The target was the tetratricopeptide TPR_2 repeat protein from Pseudanabaena sp. ABRG5-3.

Target sequence, possibly a single domain: MYFYLNPQPSYALPQQSPTLISSLDAAALYARGVQKQRKGDFKGAIADYTASIRLNPKNADAYFNRGFVNRIRELGGNL

Starting nanobody (VHH) binder, numbered sequentially along the chain: DVQLVESGGGLVHPGGSLRLSCAASGRLVNFLLMGWFRQAPGKDREFVAAIRPRGGSTYYADSVQGRFTISRDNDKNSVYLQMNSLKPEDTAVYYCAASFVLTGNRRPSDYDYWGRGTQVTVSS

Computed backbone of the complex, before any changes:
């Protein structure tokens, strides 16, 4: 299921509310970023870690994981 | 593939010391988390120690605090466990573990890569 911050005023075909994304807490965003990183979705992981850090800037692990993913992308994805 | 290879296990008398080593193969980047677990006969695998990459944060099980020291050498992509004042209850297979993602320090689920283990036996 895809989440994004695009409001949809029409309700003829209900979709996930944009407020569902904004209601995720820092821990949930962090966990989702971890899942994306493990699956190789590095862009998605960075976005989730960044959003998690915005809500909880004291989670050092989120900074380390995001930094690691950025480094892997700079190295062409090689581990 | 990433492989972790432990060495340094053996038989030692109570009060003795051992140093375990674990080398990771074929990596351009270092793990974010490296650690040691152990499994004694008839018991679940348990956390021993963990270390983060910035020369800093180390974590120990209460049962080994003050006796064991974890360290890492990023140039050799290696992690070590200095085990002093060994006791019979330290007898176990010791496993090296590592991860490129941080989710915690102490649970087996925090680690994605595992070695095959090295036996440590503390006996008279």
């Amino acid at each position: 299921m895809y989440f994004y911050l695009n409001p949809q005023p029409s309700y003829a075909l209900p979709q996930q509310s944009p407020t569902l994304i904004s209601s995720l807490d820092a821990a949930a965003l962090y966990a989702r970023g971890v899942q994306k990183q493990r699956k190789g979705d590095f862009k998605g992981a960075i976005a989730d870690y960044t959003a998690s850090i915005r809500l909880n800037p004291k989670n050092a692990d989120a900074y380390f994981n995001r930094g690691f993913v950025n480094r892997i992308r700079e190295l062409g994805g090689n581990l | 593939d990433v492989q972790l290879v432990e060495s340094g296990g053996g038989l030692v008398h109570p009060g003795g010391s051992l140093r375990l080593s674990c080398a990771a193969s074929g990596r351009l980047v270092n793990f974010l988390l490296m650690g040691w677990f152990r499994q004694a006969p008839g018991k679940d695998r348990e956390f021993v120690a963990a270390i983060r990459p910035r020369g800093g944060s180390t974590y120990y099980a209460d049962s080994v605090q003050g006796r064991f020291t974890i360290s890492r050498d990023n140039d050799k992509n290696s992690v070590y466990l200095q085990m002093n004042s060994l006791k019979p209850e330290d007898t176990a297979v010791y496993y090296c573990a590592a991860s490129f993602v941080l989710t915690g320090n102490r649970r087996p689920s925090d680690y994605d890569y595992w070695g095959r283990g090295t036996q440590v036996t503390v006996s008279s």

All structures were modelled, and their effects on binding were predicted rather than measured.

The first variant carried L28E in CDR1, where the binder's Leu28 only grazed target Leu79. It scored far below the starting design. The complex could not be modelled with confidence, so no contacts explained the loss, though a charge may be unwelcome beside this largely nonpolar part of the target.

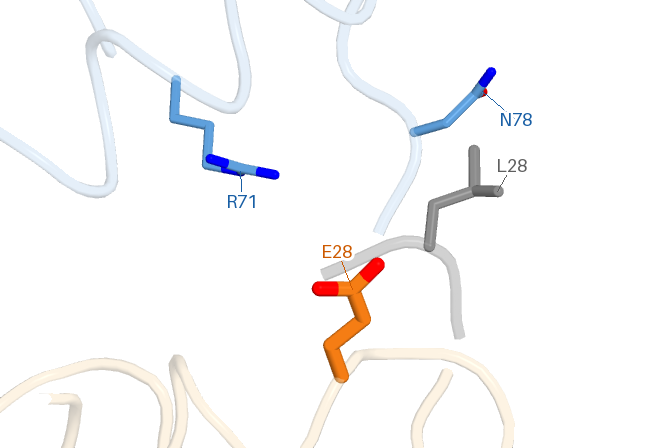
L28E laid onto the earlier pose near target Arg71 and Asn78, with the old side chain gray, the new one orange and target residues blue. Throughout, dashed lines are the polar contacts of just the one model drawn; the discussion ignores those that don't recur across predictions.

V29P/D110S changed Val29 in CDR1, which lay against target Phe68, Arg71 and Ile72, and Asp110 in CDR3, which brushed target Arg38. The pair was predicted to impair binding severely. Ser110 remained marginal, while Pro29 made no lasting contact. Binder Phe31 replaced Leu32 on target Phe68, and binder Arg54 approached the like charge of target Arg71. Proline may have distorted the loop, but the two mutations were not separated.

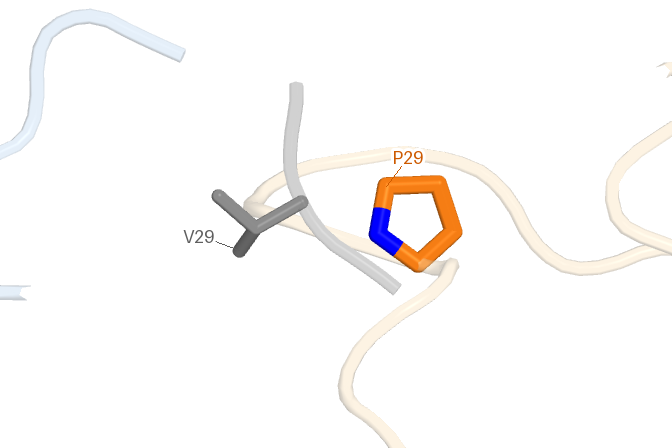
V29P, with the old binder laid onto the new pose and no target residue close enough to draw.

L102S altered a CDR3 leucine that rested on target Asp61 and Phe64 and hydrogen-bonded through its backbone to target Tyr30 and Asn65. The predicted effect was strongly negative. Serine kept those partners and even added a hydrogen bond to Asp61, while CDR1 rearranged its contacts. The extra bond probably could not make up for the lost nonpolar bulk.

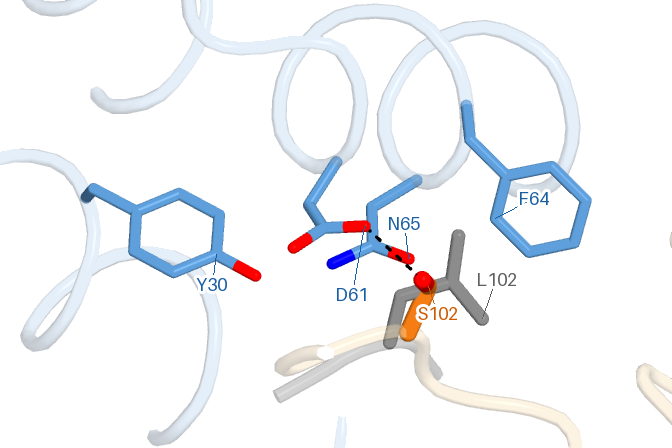
L102S among target Tyr30, Asp61, Phe64 and Asn65.

In CDR2, R52K replaced an arginine that formed a salt bridge with target Asp61. This variant scored above the starting design and became the best design so far. Lys52 made the same bridge, so the contacts did not explain the gain; its smaller charged group may simply have fitted more easily.

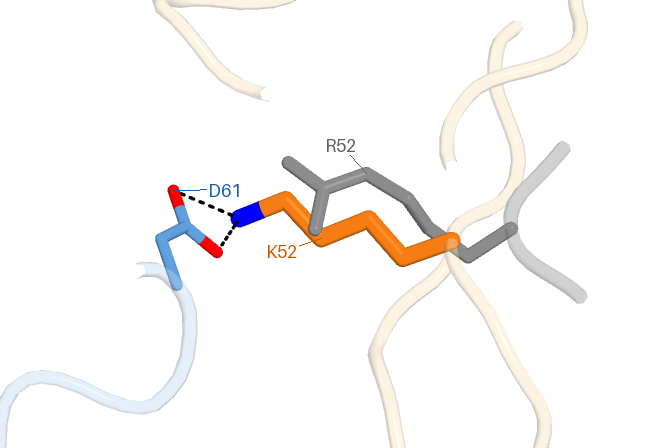
R52K beside target Asp61.

With Lys52 in place, Leu32 of CDR1 sat against target Phe64, Asn65 and Phe68, and the mutation tried was L32N. The variant was expected to be a much weaker binder. No reliable pose emerged. Asparagine is close to leucine in size but polar, and presumably suited a spot beside two aromatic rings poorly.

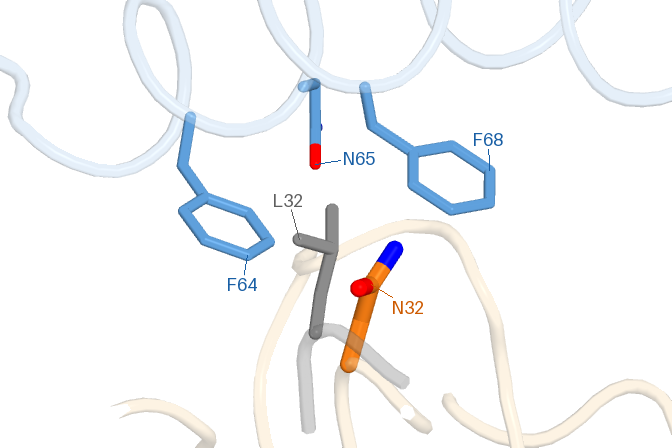
L32N with target Phe64, Asn65 and Phe68.

L102I/T103Y changed neighbours in CDR3. Leu102 touched target Asp61 and Phe64 alongside its backbone bonds, and Thr103 met only target Val34. Together the mutations were predicted to improve binding, and both were carried forward with R52K. Ile102 preserved the leucine's contacts, while Tyr103 spread across target Tyr30, Ala31 and Val34. CDR1 shifted too: Leu28 reached target Phe68 and Leu75, Phe31 reached target Phe64, and Val29 and Leu32 left Phe68. The ring's wider coverage was a plausible cause, though neither mutation was tested alone.

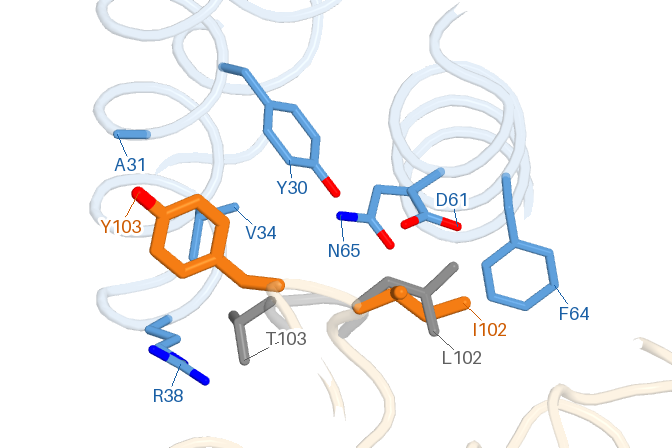
L102I/T103Y with target Tyr30, Ala31, Val34, Arg38, Asp61, Phe64 and Asn65.

G55D put an acidic side chain at a CDR2 position with no persistent target contact. It scored far below the best design so far. Asp55 also stayed off the target, but CDR1 lost contacts from Arg27, Leu28 and Phe31, while its Leu32 gained target Phe64. The damage seemed indirect, perhaps because CDR2 needed a backbone shape that glycine adopts most readily.

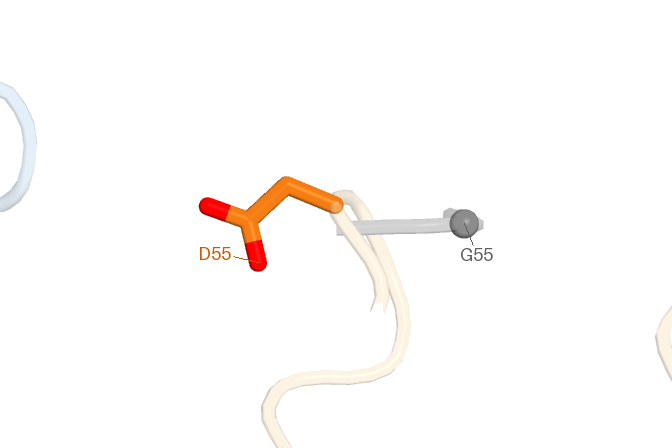
G55D, with no target residue near enough to draw.

F100L exchanged the CDR3 phenylalanine that leaned on target Phe68 and Leu79. The mutation was predicted to be harmful. Leu100 kept Phe68 and made a backbone hydrogen bond to target Gln37, but no longer reached Leu79. The smaller side chain probably covered this nonpolar patch less well than the ring.

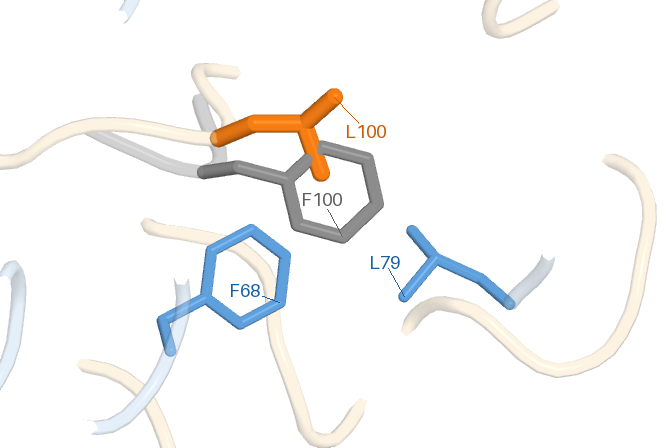
F100L near target Phe68 and Leu79.

F100M/I102M placed methionines at binder Phe100, on target Phe68 and Leu79, and binder Ile102, on target Asp61 and Phe64. The predicted effect was negative. Both positions retained their partners, and the Met100 backbone bonded to target Gln37, so the contacts offered no clear explanation. Flexible methionines may have cost more to hold in place, though either mutation could have been responsible.

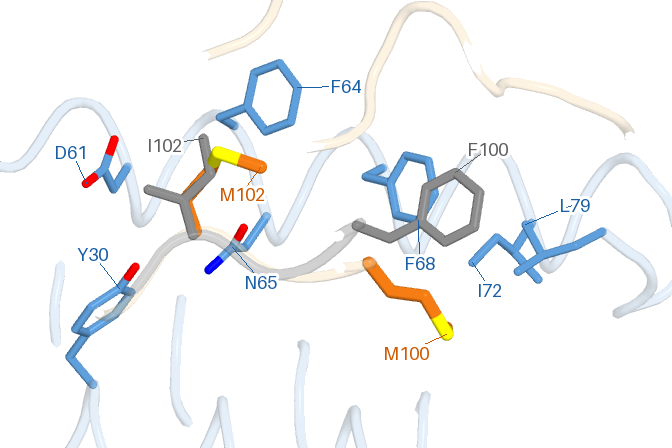
F100M/I102M with target Tyr30, Asp61, Phe64, Asn65, Phe68, Ile72 and Leu79.

R27I/F31L altered CDR1, where Arg27 lay along target Leu79 and Phe31 met target Phe64 and Phe68. This variant was expected to be a far weaker binder. Ile27 still touched Leu79, but Leu31 only skimmed the two rings. Binder Leu28 lost target Phe68 and Leu75, and binder Arg54 drew near target Arg71. Reduced aromatic packing and charge repulsion were plausible causes, with the share of each mutation unresolved.

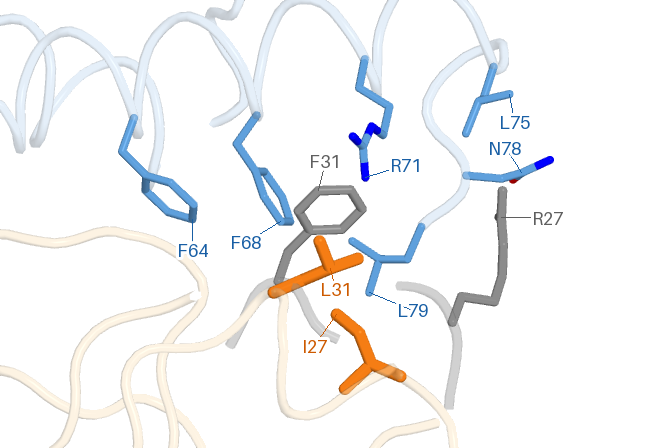
R27I/F31L with target Phe64, Phe68, Arg71, Leu75, Asn78 and Leu79.

Y103F/S109T involved binder Tyr103, which covered target Tyr30, Ala31 and Val34, and binder Ser109, at the fringe of target Arg38. It scored about level with the best design so far and was not kept. Phe103 covered the same residues and Thr109 stayed peripheral, suggesting that the tyrosine hydroxyl contributed little.

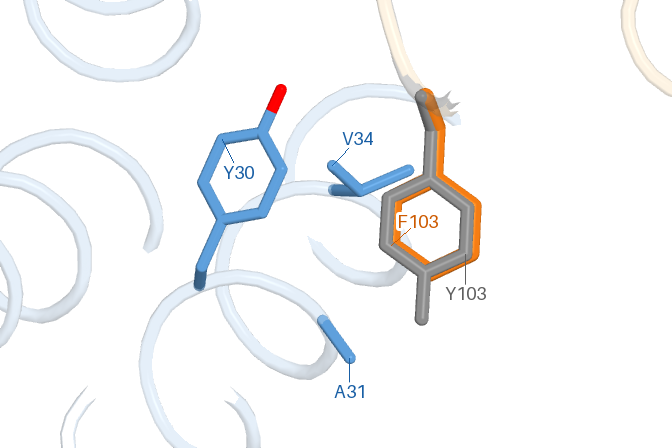
Y103F against target Tyr30, Ala31 and Val34.

R54I removed a positive charge from CDR2, where Arg54 had no stable partner on the target. The mutation was predicted to be harmless but no real help, and Arg54 stayed. Ile54 made only glancing contact with target Phe64, probably too little to matter.

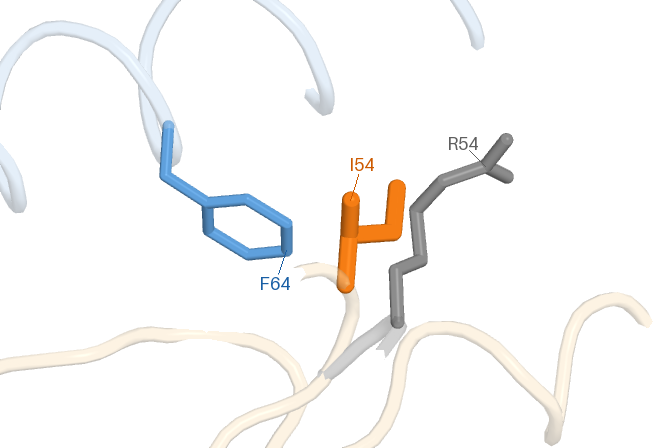
R54I near target Phe64.

Y103V put a branched aliphatic side chain in place of the binder's ring over target Tyr30, Ala31 and Val34. It was predicted to impair binding. Like the original threonine, Val103 reached only Val34, and binder Phe31 and Pro53 also lost target Phe64. Since phenylalanine had been tolerated, the position appeared to favor the breadth of an aromatic ring.

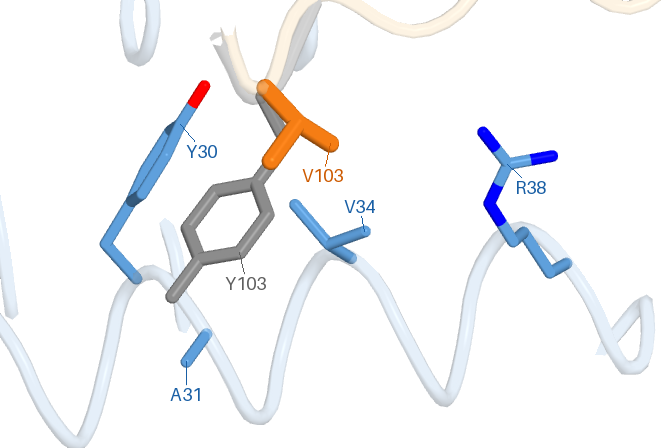
Y103V with target Tyr30, Ala31, Val34 and Arg38.

L28V shortened the CDR1 leucine that now rested on target Phe68 and Leu75. The predicted effect was positive, and L28V joined R52K/L102I/T103Y in the best design so far. Val28 itself held no consistent contact. Instead, binder Val29 returned to target Phe68 and Ile72 and binder Leu32 to target Phe64, while binder Arg27 and Phe31 gave up their contacts. The gain probably came from the loop settling differently, in a way that valine allowed and the earlier glutamate apparently had not.

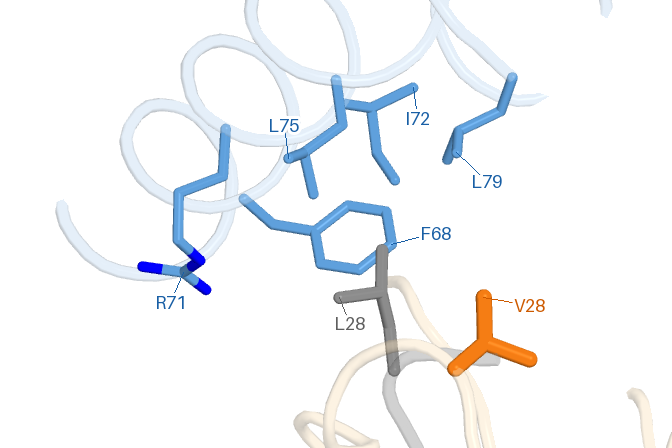
L28V with target Phe68, Arg71, Ile72, Leu75 and Leu79.

I102M was then tried alone, at the isoleucine lying against target Asp61 and Phe64. It scored below the best design so far. Met102 kept those contacts and the backbone bonds to target Tyr30 and Asn65, and added packing against Asn65. As with serine, an extra interaction brought no benefit, which suggested that a compact, branched, nonpolar shape mattered more.

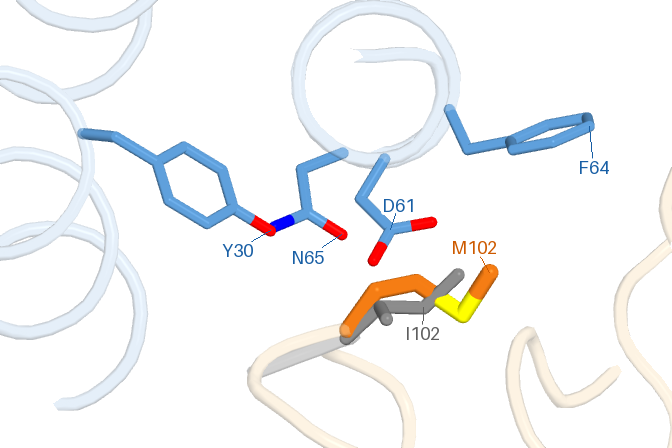
I102M among target Tyr30, Asp61, Phe64 and Asn65.

I102Q/Y103I replaced binder Ile102, on target Asp61 and Phe64, and binder Tyr103, on target Tyr30, Ala31 and Val34. The combination was predicted to be very harmful. The binder could not be placed reliably, leaving its contacts unknown. A polar residue at 102 and the loss of the ring at 103 both resembled earlier setbacks, and both may have contributed.

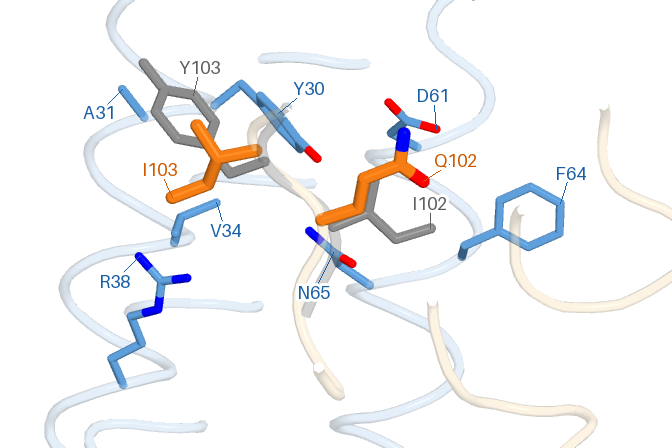
I102Q/Y103I laid onto the earlier pose, with target Tyr30, Ala31, Val34, Arg38, Asp61, Phe64 and Asn65.

S109V changed the CDR3 serine that lightly touched target Arg38. Predicted binding was essentially unchanged, and serine was retained. Val109 was just as marginal, consistent with a tolerant position at the rim of the interface.

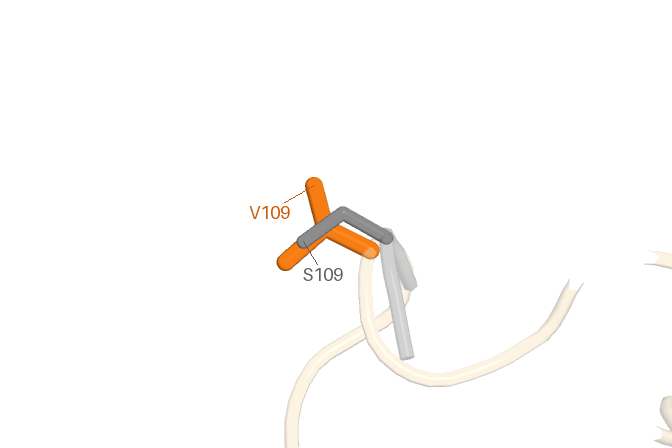
S109V, with no target residue close enough to show.

The best design overall carried L28V/R52K/L102I/T103Y. It scored far above the starting design, and its interface was modelled with confidence.

Final sequence: DVQLVESGGGLVHPGGSLRLSCAASGRVVNFLLMGWFRQAPGKDREFVAAIKPRGGSTYYADSVQGRFTISRDNDKNSVYLQMNSLKPEDTAVYYCAASFVIYGNRRPSDYDYWGRGTQVTVSS

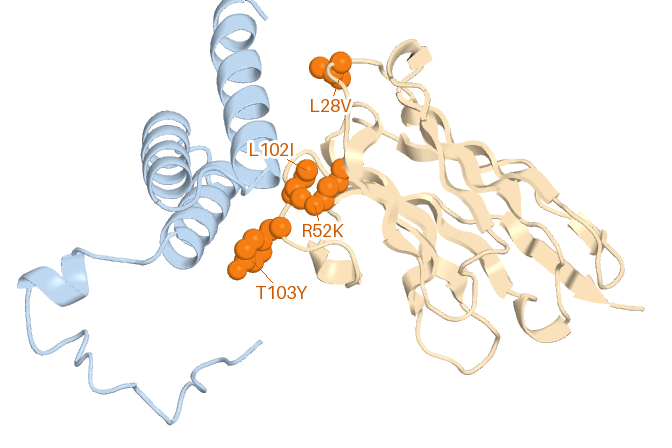
The whole final complex, with the target pale blue, the binder pale orange and the side chains that differ from the start as orange spheres.

The predictions favored a binder that covered the target's helices with well-fitted nonpolar side chains, supported by a few polar links. In CDR3, that meant phenylalanine at 100, lying on target Phe68 with a backbone bond to Gln37, and the unmutated Val101 against target Val34, Gln37 and Arg38. Position 102 did best with a branched hydrophobic residue on target Asp61 and Phe64, its backbone bonded to Tyr30 and Asn65. Position 103 favored an aromatic ring across target Tyr30, Ala31 and Val34.

In CDR2, lysine at 52 was preferred to arginine for the salt bridge to target Asp61, with neighbouring Pro53 on target Phe64. In CDR1, the favored arrangement had valine at 28, Val29 on target Phe68 and Ile72, and Leu32 on target Phe64, Asn65 and Phe68.

Binder positions 54 and 109 tolerated the mutations tried. The predictions argued against charged or polar replacements at 28, 32 and 102, methionine at 102, aspartate in place of Gly55, and removal of the rings at 100 and 103. Proline at 29 and leucine at 31 were also suspect, though each was tried only alongside another mutation.